# A helical minibinder against an anti-sigma factor antagonist

Target, an anti-sigma factor antagonist from Alphaproteobacteria: MDLTTEHQGNQFTAFLSGQLKYQDNTEFRRLIEEINAAKVRNCVFDLSQLTAIDSAGLGMLVIASDNSETHGWEIVLRGVKGQVRKVLDLSRFDKLMTVIPDPSGE

Starting minibinder, 91 residues: SHLERLERAKHRAEILEMRVEISMAAEGKATEDVKFDFYLLLEFMKSADGGFDAAYYAEKVKNAGSLEELLKILSKLKKIFAAYIKRKLAQ

The predicted pose of the binder on its target:
């Protein structure tokens, strides 16, 4: 997974590309800690360049959802498409967070 | 609302429990991948229920040497969290 971030005002945006897998756990936890410390109102996870997510990646997103509730920020997934969309839909991630499909491919 | 928060907590647990189950079925052993999935579940259970003894179960998972041991731990954890949800609903 490759990760870039933007923090502007009350919004934090994380751009994820490649694949979100078990080996990304350390980097992902650092991201969540950074978001918690930023005291933002919203965090957007842009998944438009993410091609795959494995079961470890699903668990990481559940932990992100729990942290967002505990620390009082809103979690949004955008650009959800392909395999990533299918997996998130099957697990009903819409019950935990705002999920916005990619308008170009979904 | 309190009900919406409990429904989200229940759904988070269901996903993390399912992940443990899938990992155990795929690995067939007490591997580091299976134990990692348990640790995510334990972390969530502690966050949701401050009275949950996550350290006790983390040690049991760490020392588990067989799939049978891990299955027993998961069964117990599912019952503990279900009881927690029931208590929060019942008042």
């Amino acid at each position: 997974m490759d990760l870039t971030t933007e923090h502007q005002g009350n919004q934090f945006t994380a751009f994820l590309s490649g694949q979100l897998k078990y080996q990304d756990n350390t980097e992902f936890r650092r991201l969540i800690e950074e978001i918690n410390a930023a005291k933002v109102r919203n965090c957007v996870f842009d998944l438009s360049q993410l091609t795959a997510i494995d079961s470890a990646g699903l668990g990481m997103l559940v932990i992100a959802s729990d942290n967002s509730e505990t620390h009082g920020w809103e979690i949004v997934l955008r650009g959800v498409k392909g395999q990533v969309r299918k997996v998130l839909d099957l697990s009903r991630f819409d019950k935990l967070m705002t999920v916005i499909p990619d308008p170009s491919g979904e | 609302s309190h009900l919406e928060r409990l429904e989200r907590a229940k759904h988070r647990a269901e996903i993390l429990e399912m992940r443990v189950e899938i990992s155990m079925a795929a690995e067939g052993k007490a591997t580091e991948d299976v134990k990692f999935d348990f640790y995510l579940l334990l972390e969530f259970m502690k966050s949701a229920d401050g009275g949950f003894d996550a350290a006790y179960y983390a040690e049991k998972v760490k020392n588990a040497g067989s799939l049978e041991e891990l299955l027993k731990i998961l069964s117990k954890l599912k019952k503990i969290f279900a009881a927690y949800i029931k208590r929060k609903l019942a008042q």

The site is mostly helical. Its middle runs from target Ser55 through Ala56, Leu58, Gly59, Val62 and Ile63 to the acidic Asp66 and Glu69. Binder helix 1 lies between this stretch and a flank formed by target Ser91, Arg92, Phe93, Lys95 and Leu96. Binder helix 2 reaches the other flank, at target Tyr22, Asn25 and Arg29. All structures and binding outcomes here are predicted rather than measured.

## Helix 1, from target Ser55 to Glu69

The first design makes the replacement Arg19Leu in the starting binder and is expected to be a much stronger binder. Arg19 hydrogen-bonds to the side chain and backbone of target Ser55. Leucine gives up those bonds, stays against Ser55 and reaches target Leu58, while binder Asp37 picks up a hydrogen bond to Ser55. A plausible reading is that the long, charged arginine fits this spot poorly despite its bonds. This design becomes the running best, and Leu19 is carried forward.

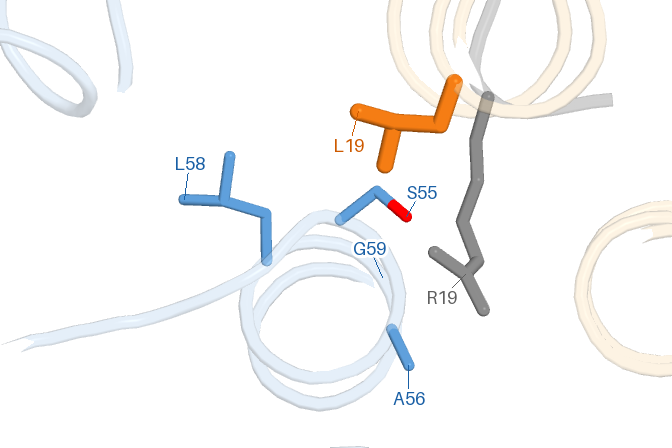
Arg19Leu beside target Ser55, Ala56, Leu58 and Gly59, with the old side chain in gray, the new one in orange and target residues in blue. Each close-up shows one of several predicted models, with close polar atoms joined by dashes; the text counts only contacts that most of the models share.

With Ile15Thr, one turn back along the helix, predicted binding is essentially unchanged. Isoleucine rests against target Val62 and Phe93. Threonine keeps both and adds Leu96, perhaps because its similar branched shape preserves enough nonpolar surface. Small shifts occur nearby: binder Met18 meets target Ser91, while binder His11 loses its bond to that residue's backbone. Ile15 stays.

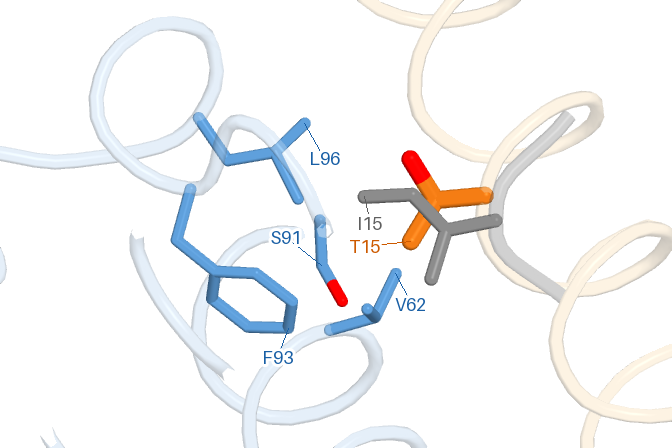
Ile15Thr among target Val62, Ser91, Phe93 and Leu96.

Arg8Phe leaves predicted binding about the same. Arginine forms a salt bridge with target Glu69 and leans on Leu96, and phenylalanine retains only the Leu96 contact. Binder His11 loses its bonds to the backbone of target Ser91 and Arg92. New contacts, from binder Ile15 to target Leu96 and binder Met18 to target Ser91, may compensate. The replacement is not kept.

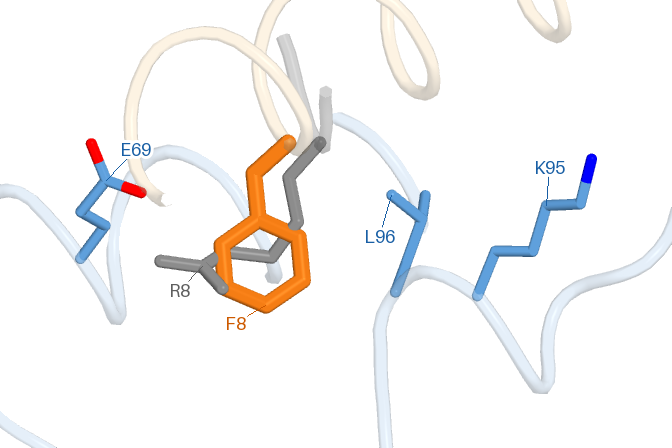
Arg8Phe near target Glu69, Lys95 and Leu96.

For Arg8Ile/Ile15Arg, predicted binding is far weaker. The binder cannot be placed reliably on the target, so there are no new contacts to compare. The likelier cause is Arg15, which puts a large charged group where isoleucine meets the hydrophobic target Val62 and Phe93. However, Ile8 also cannot form the salt bridge to target Glu69, and the two effects are not separated. Both replacements are dropped.

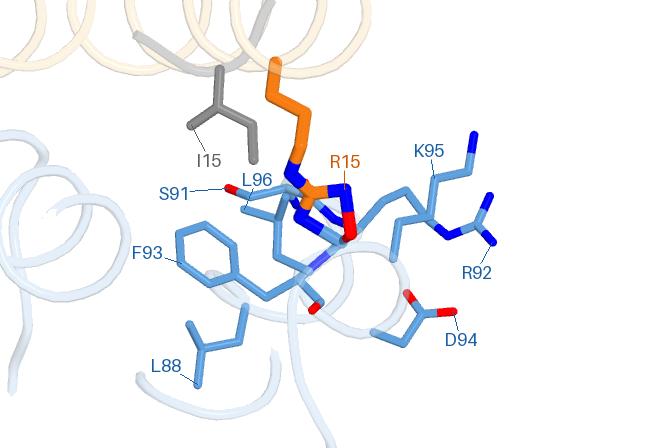
Ile15Arg with target Leu88 and the stretch from Ser91 to Leu96.

His11Thr/Arg12Lys is expected to bind about as well as the running best. Threonine keeps histidine's contacts with target Lys95 and Leu96 but lacks its backbone bonds to Ser91 and Arg92. Lysine, like Arg12, lies across target Val62, Asp66 and Leu96 and pairs with Glu69. It trades a hydrogen bond to Ser65 for a salt bridge to Asp66. Either positive side chain appears to suit this acidic patch, and the running best stands.

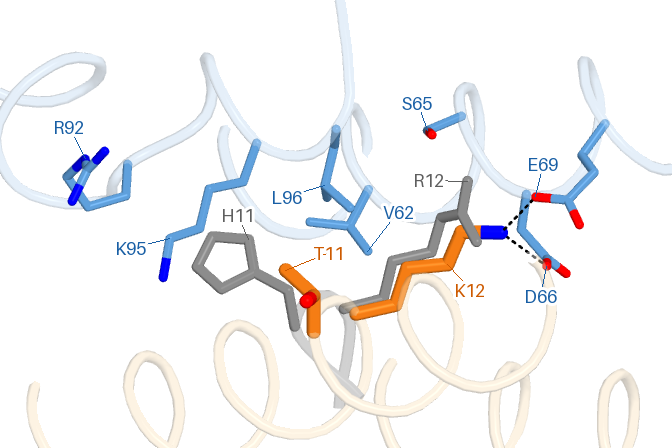
His11Thr/Arg12Lys facing target Val62, Ser65, Asp66, Glu69, Arg92, Lys95 and Leu96.

## Helix 2 at target Tyr22 and Ala56

The next design carries Asp33Ser/Asp37His, and predicted binding is improved. Asp33 only grazes target Tyr22, whereas serine settles against it. His37 preserves the aspartate's hydrogen bond to target Ser55, adds close contact with Ser55 and Ala56, and bonds to the Ala56 backbone. Binder Leu40 also reaches target Ile63.

Histidine offers both a flat surface and hydrogen-bonding atoms, which may suit these small target residues. Removing two negative charges may also make the surface easier to bury. Neither replacement can be credited alone, and both join Leu19 in the new running best.

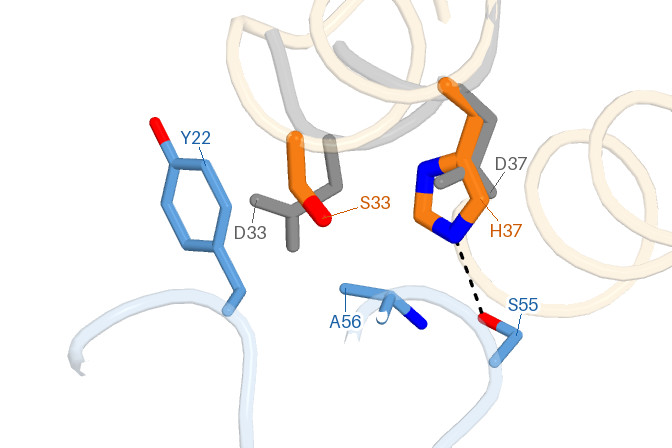
Asp33Ser/Asp37His beside target Tyr22, Ser55 and Ala56.

Ser33Asn/Phe36Thr is expected to be a weaker binder. Asparagine touches target Tyr22 as serine does. Phe36, however, spans target Tyr22, Asn25 and Ala56, and threonine reaches only Tyr22. Losing the broad ring is the probable cost, even though binder Leu40 now contacts Ala56, but a contribution from Asn33 cannot be excluded. The pair is set aside.

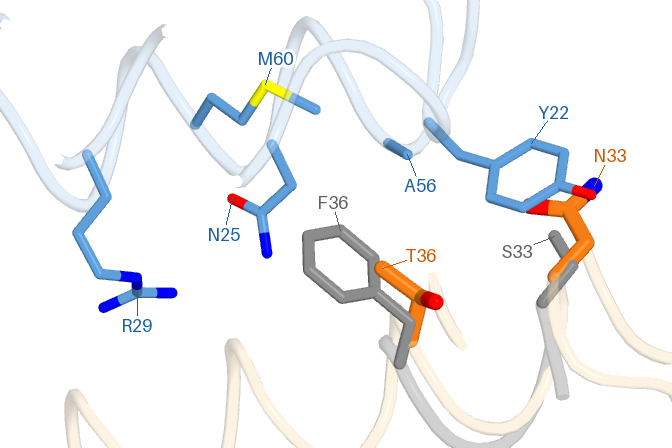
Ser33Asn/Phe36Thr with target Tyr22, Asn25, Arg29, Ala56 and Met60.

Glu32Phe makes no appreciable difference to predicted binding. Glutamate is at the edge of contact with target Tyr22, and phenylalanine rests against it. The tyrosine already meets binder Ser33 and Phe36, so another partner may have little to add. Glu32 is retained.

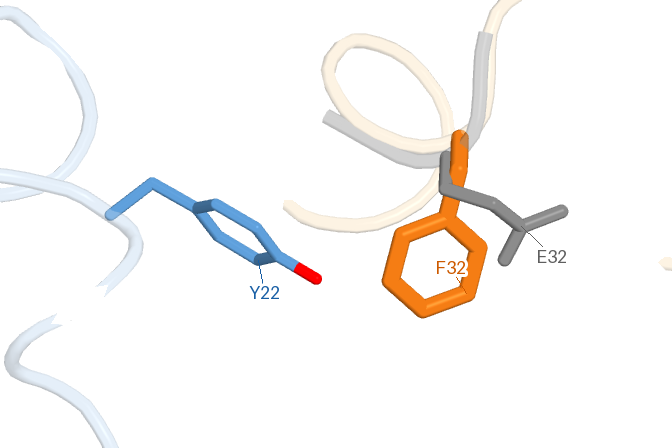
Glu32Phe next to target Tyr22.

## Helix 1 at target Glu69 and Ser55

Arg8Phe is now made on the running best that contains Ser33 and His37, and predicted binding is reduced. As before, the ring keeps target Leu96 but loses the Glu69 salt bridge, and binder His11 loses its backbone bonds. Binder Ile15 again gains Leu96. This time His11 also parts from Leu96, and binder Met18 gains no contact with target Ser91. These differences may explain why a replacement tolerated in one background is costly in another. Arg8 stays.

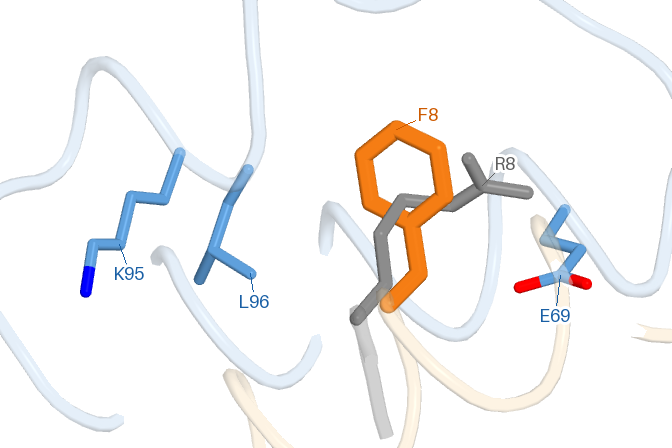
Arg8Phe alongside target Glu69, Lys95 and Leu96.

After Leu19Asn, predicted binding is about level with the running best. Asparagine remains against target Ser55 and bonds to its backbone, but loses Leu58, and binder Leu40 loses target Ile63. Since a polar residue serves about as well as leucine here, the earlier gain probably owes more to removing arginine than to adding hydrophobic contact. Leu19 is kept.

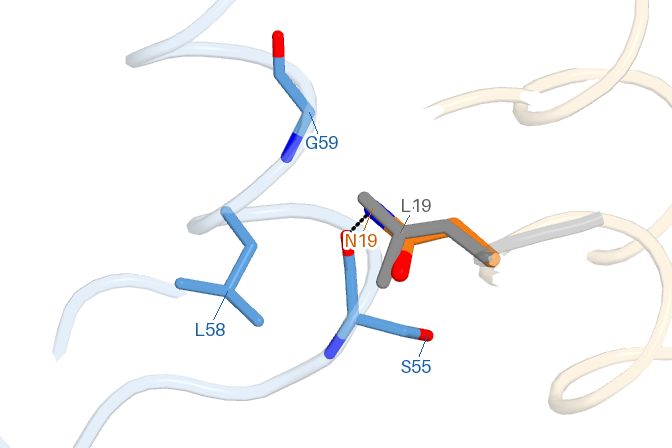
Leu19Asn beside target Ser55, Leu58 and Gly59.

Arg5Glu/Arg12Lys leaves predicted binding effectively unchanged. In the running best, Arg5 only brushes target Glu69, and glutamate finds no lasting partner, so the charge reversal seems to have little to disrupt. Lys12 again exchanges hydrogen bonding with target Ser65 for a salt bridge to Asp66, and binder Leu40 gains target Met60. Neither replacement is carried forward.

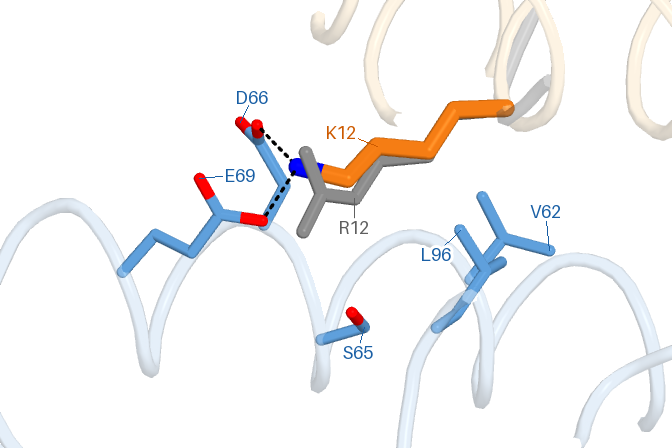
Arg12Lys against target Val62, Ser65, Asp66, Glu69 and Leu96.

## Both helices around target Val62 and Ile63

The design with Ile22Ser/Glu43Lys is expected to be neither a clearly stronger nor a clearly weaker binder. Ile22 has only a glancing contact with target Ser55, and serine makes no consistent one. On helix 2, Lys43 keeps the contact with target Ile63 but loses glutamate's salt bridge to Arg29. That bridge appears to contribute little, as is common for ion pairs open to water. The running best is retained.

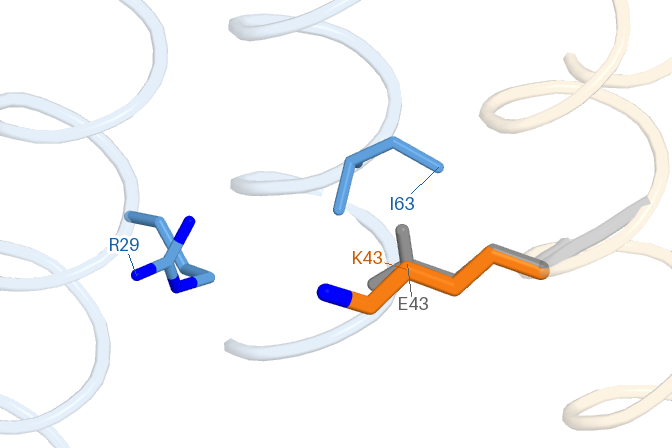
Glu43Lys near target Arg29 and Ile63.

With Arg12Gly, predicted binding is about the same. Arginine's hydrogen bonds to target Ser65, its salt bridge to Glu69 and its contact with Asp66 all disappear, leaving faint contact with Val62 and Leu96. Binder Phe44 gains target Val62, but the contacts do not really explain why so large a loss is tolerated. A well-connected residue is not necessarily an essential one. Arg12 remains in the running best.

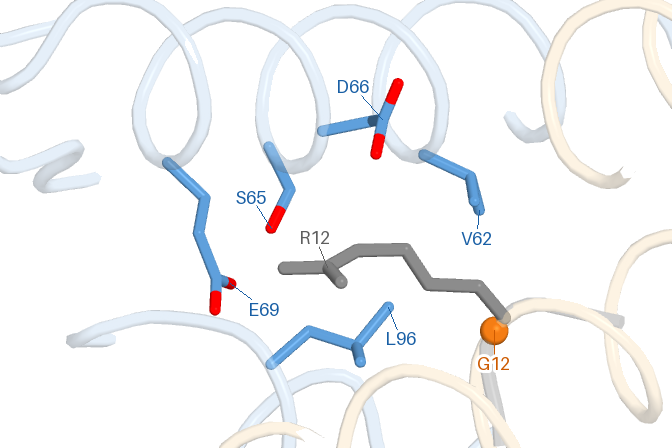
Arg12Gly opposite target Val62, Ser65, Asp66, Glu69 and Leu96.

Arg12Lys/Ser33Met produces no clear change in predicted binding. Lysine once more pairs with target Asp66 and Glu69 while giving up Ser65. Methionine takes over serine's contact with target Tyr22, and binder Leu16 loses touch with target Gly59. Position 33 seems to have room for a longer neutral side chain without obviously benefiting from it. The pair is not adopted.

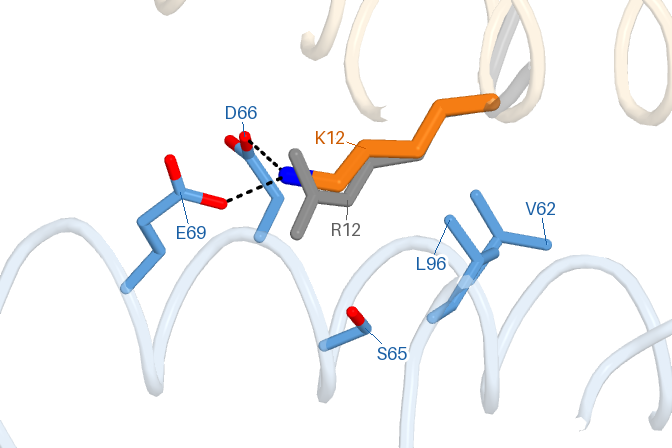
Arg12Lys with target Val62, Ser65, Asp66, Glu69 and Leu96.

For His11Ile/Phe44Leu, predicted binding holds roughly steady. Isoleucine cannot make histidine's bonds to the target backbone, but touches Arg92 as well as Lys95 and Leu96. Leu44 adds target Val62 and Ile63 to phenylalanine's contact with Asp66. Elsewhere, binder Arg12 forms a salt bridge with target Asp66, and target Arg92 pairs with binder Glu14 and meets binder Ile15. The additions may merely offset the lost bonds and aromatic surface, and neither replacement is kept.

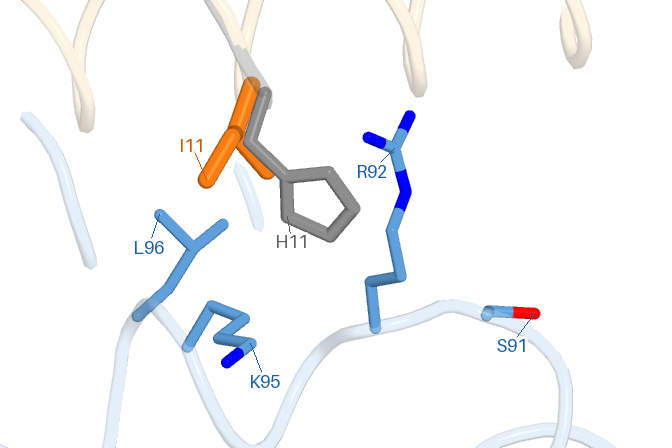
His11Ile beside target Ser91, Arg92, Lys95 and Leu96.

Phe36Ala/Leu40Ile gives weaker predicted binding. Alanine keeps only target Tyr22, losing the ring's contacts with Asn25 and Ala56. Ile40 preserves leucine's contacts with target Gly59 and Ile63 and adds Ala56. Both designs that shrink Phe36 fare worse, which points to the ring, although each includes a second replacement and isoleucine may sit less comfortably than leucine in a helix. The running best stands.

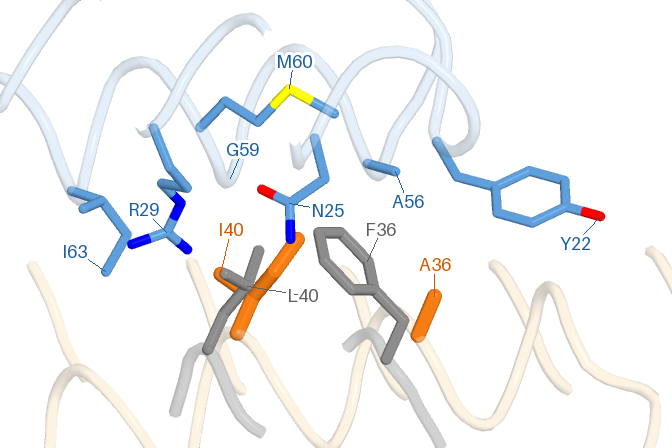
Phe36Ala/Leu40Ile facing target Tyr22, Asn25, Arg29, Ala56, Gly59, Met60 and Ile63.

## The whole interface

The best design overall is Arg19Leu/Asp33Ser/Asp37His. It is expected to be a much stronger binder than the starting design, and its interface is modelled with confidence.

Final sequence: SHLERLERAKHRAEILEMLVEISMAAEGKATESVKFHFYLLLEFMKSADGGFDAAYYAEKVKNAGSLEELLKILSKLKKIFAAYIKRKLAQ

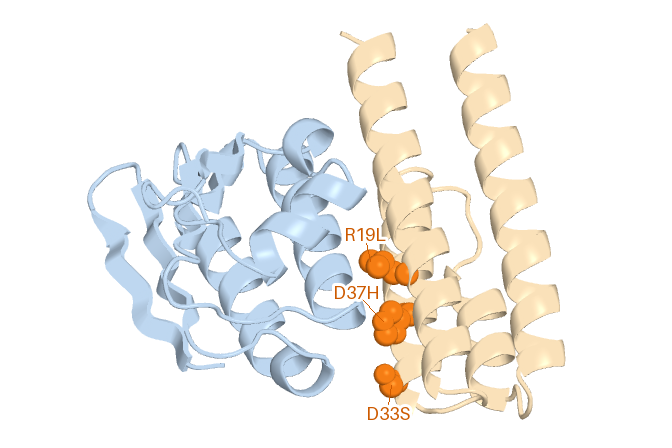
The final complex, with the target in pale blue, the binder in pale orange and side chains that differ from the start as orange spheres.

The predictions favor uncharged binder side chains around target Ser55, Ala56 and Tyr22. At binder position 19, leucine is much preferred to arginine, and asparagine does about as well as leucine. Ser33 and His37 together are preferred to two aspartates. Position 36 appears to need a large side chain such as phenylalanine, with threonine and alanine best avoided.

In the middle, binder Ile15, Leu16 and Leu40 cover target Gly59, Val62, Ile63 and Phe93. Position 15 accepts compact, branched isoleucine or threonine, while arginine there is the main suspect in the largest predicted loss. Leu16 is never varied and Leu40 never alone, so the case for them rests on their contacts.

Toward the acidic end, the predictions favor keeping binder Arg8 over phenylalanine, which is neutral at best. Binder positions 5, 11, 12, 22, 32, 43 and 44 tolerate the replacements tried, mostly in pairs, and extra contacts there bring no clear gain in predicted binding.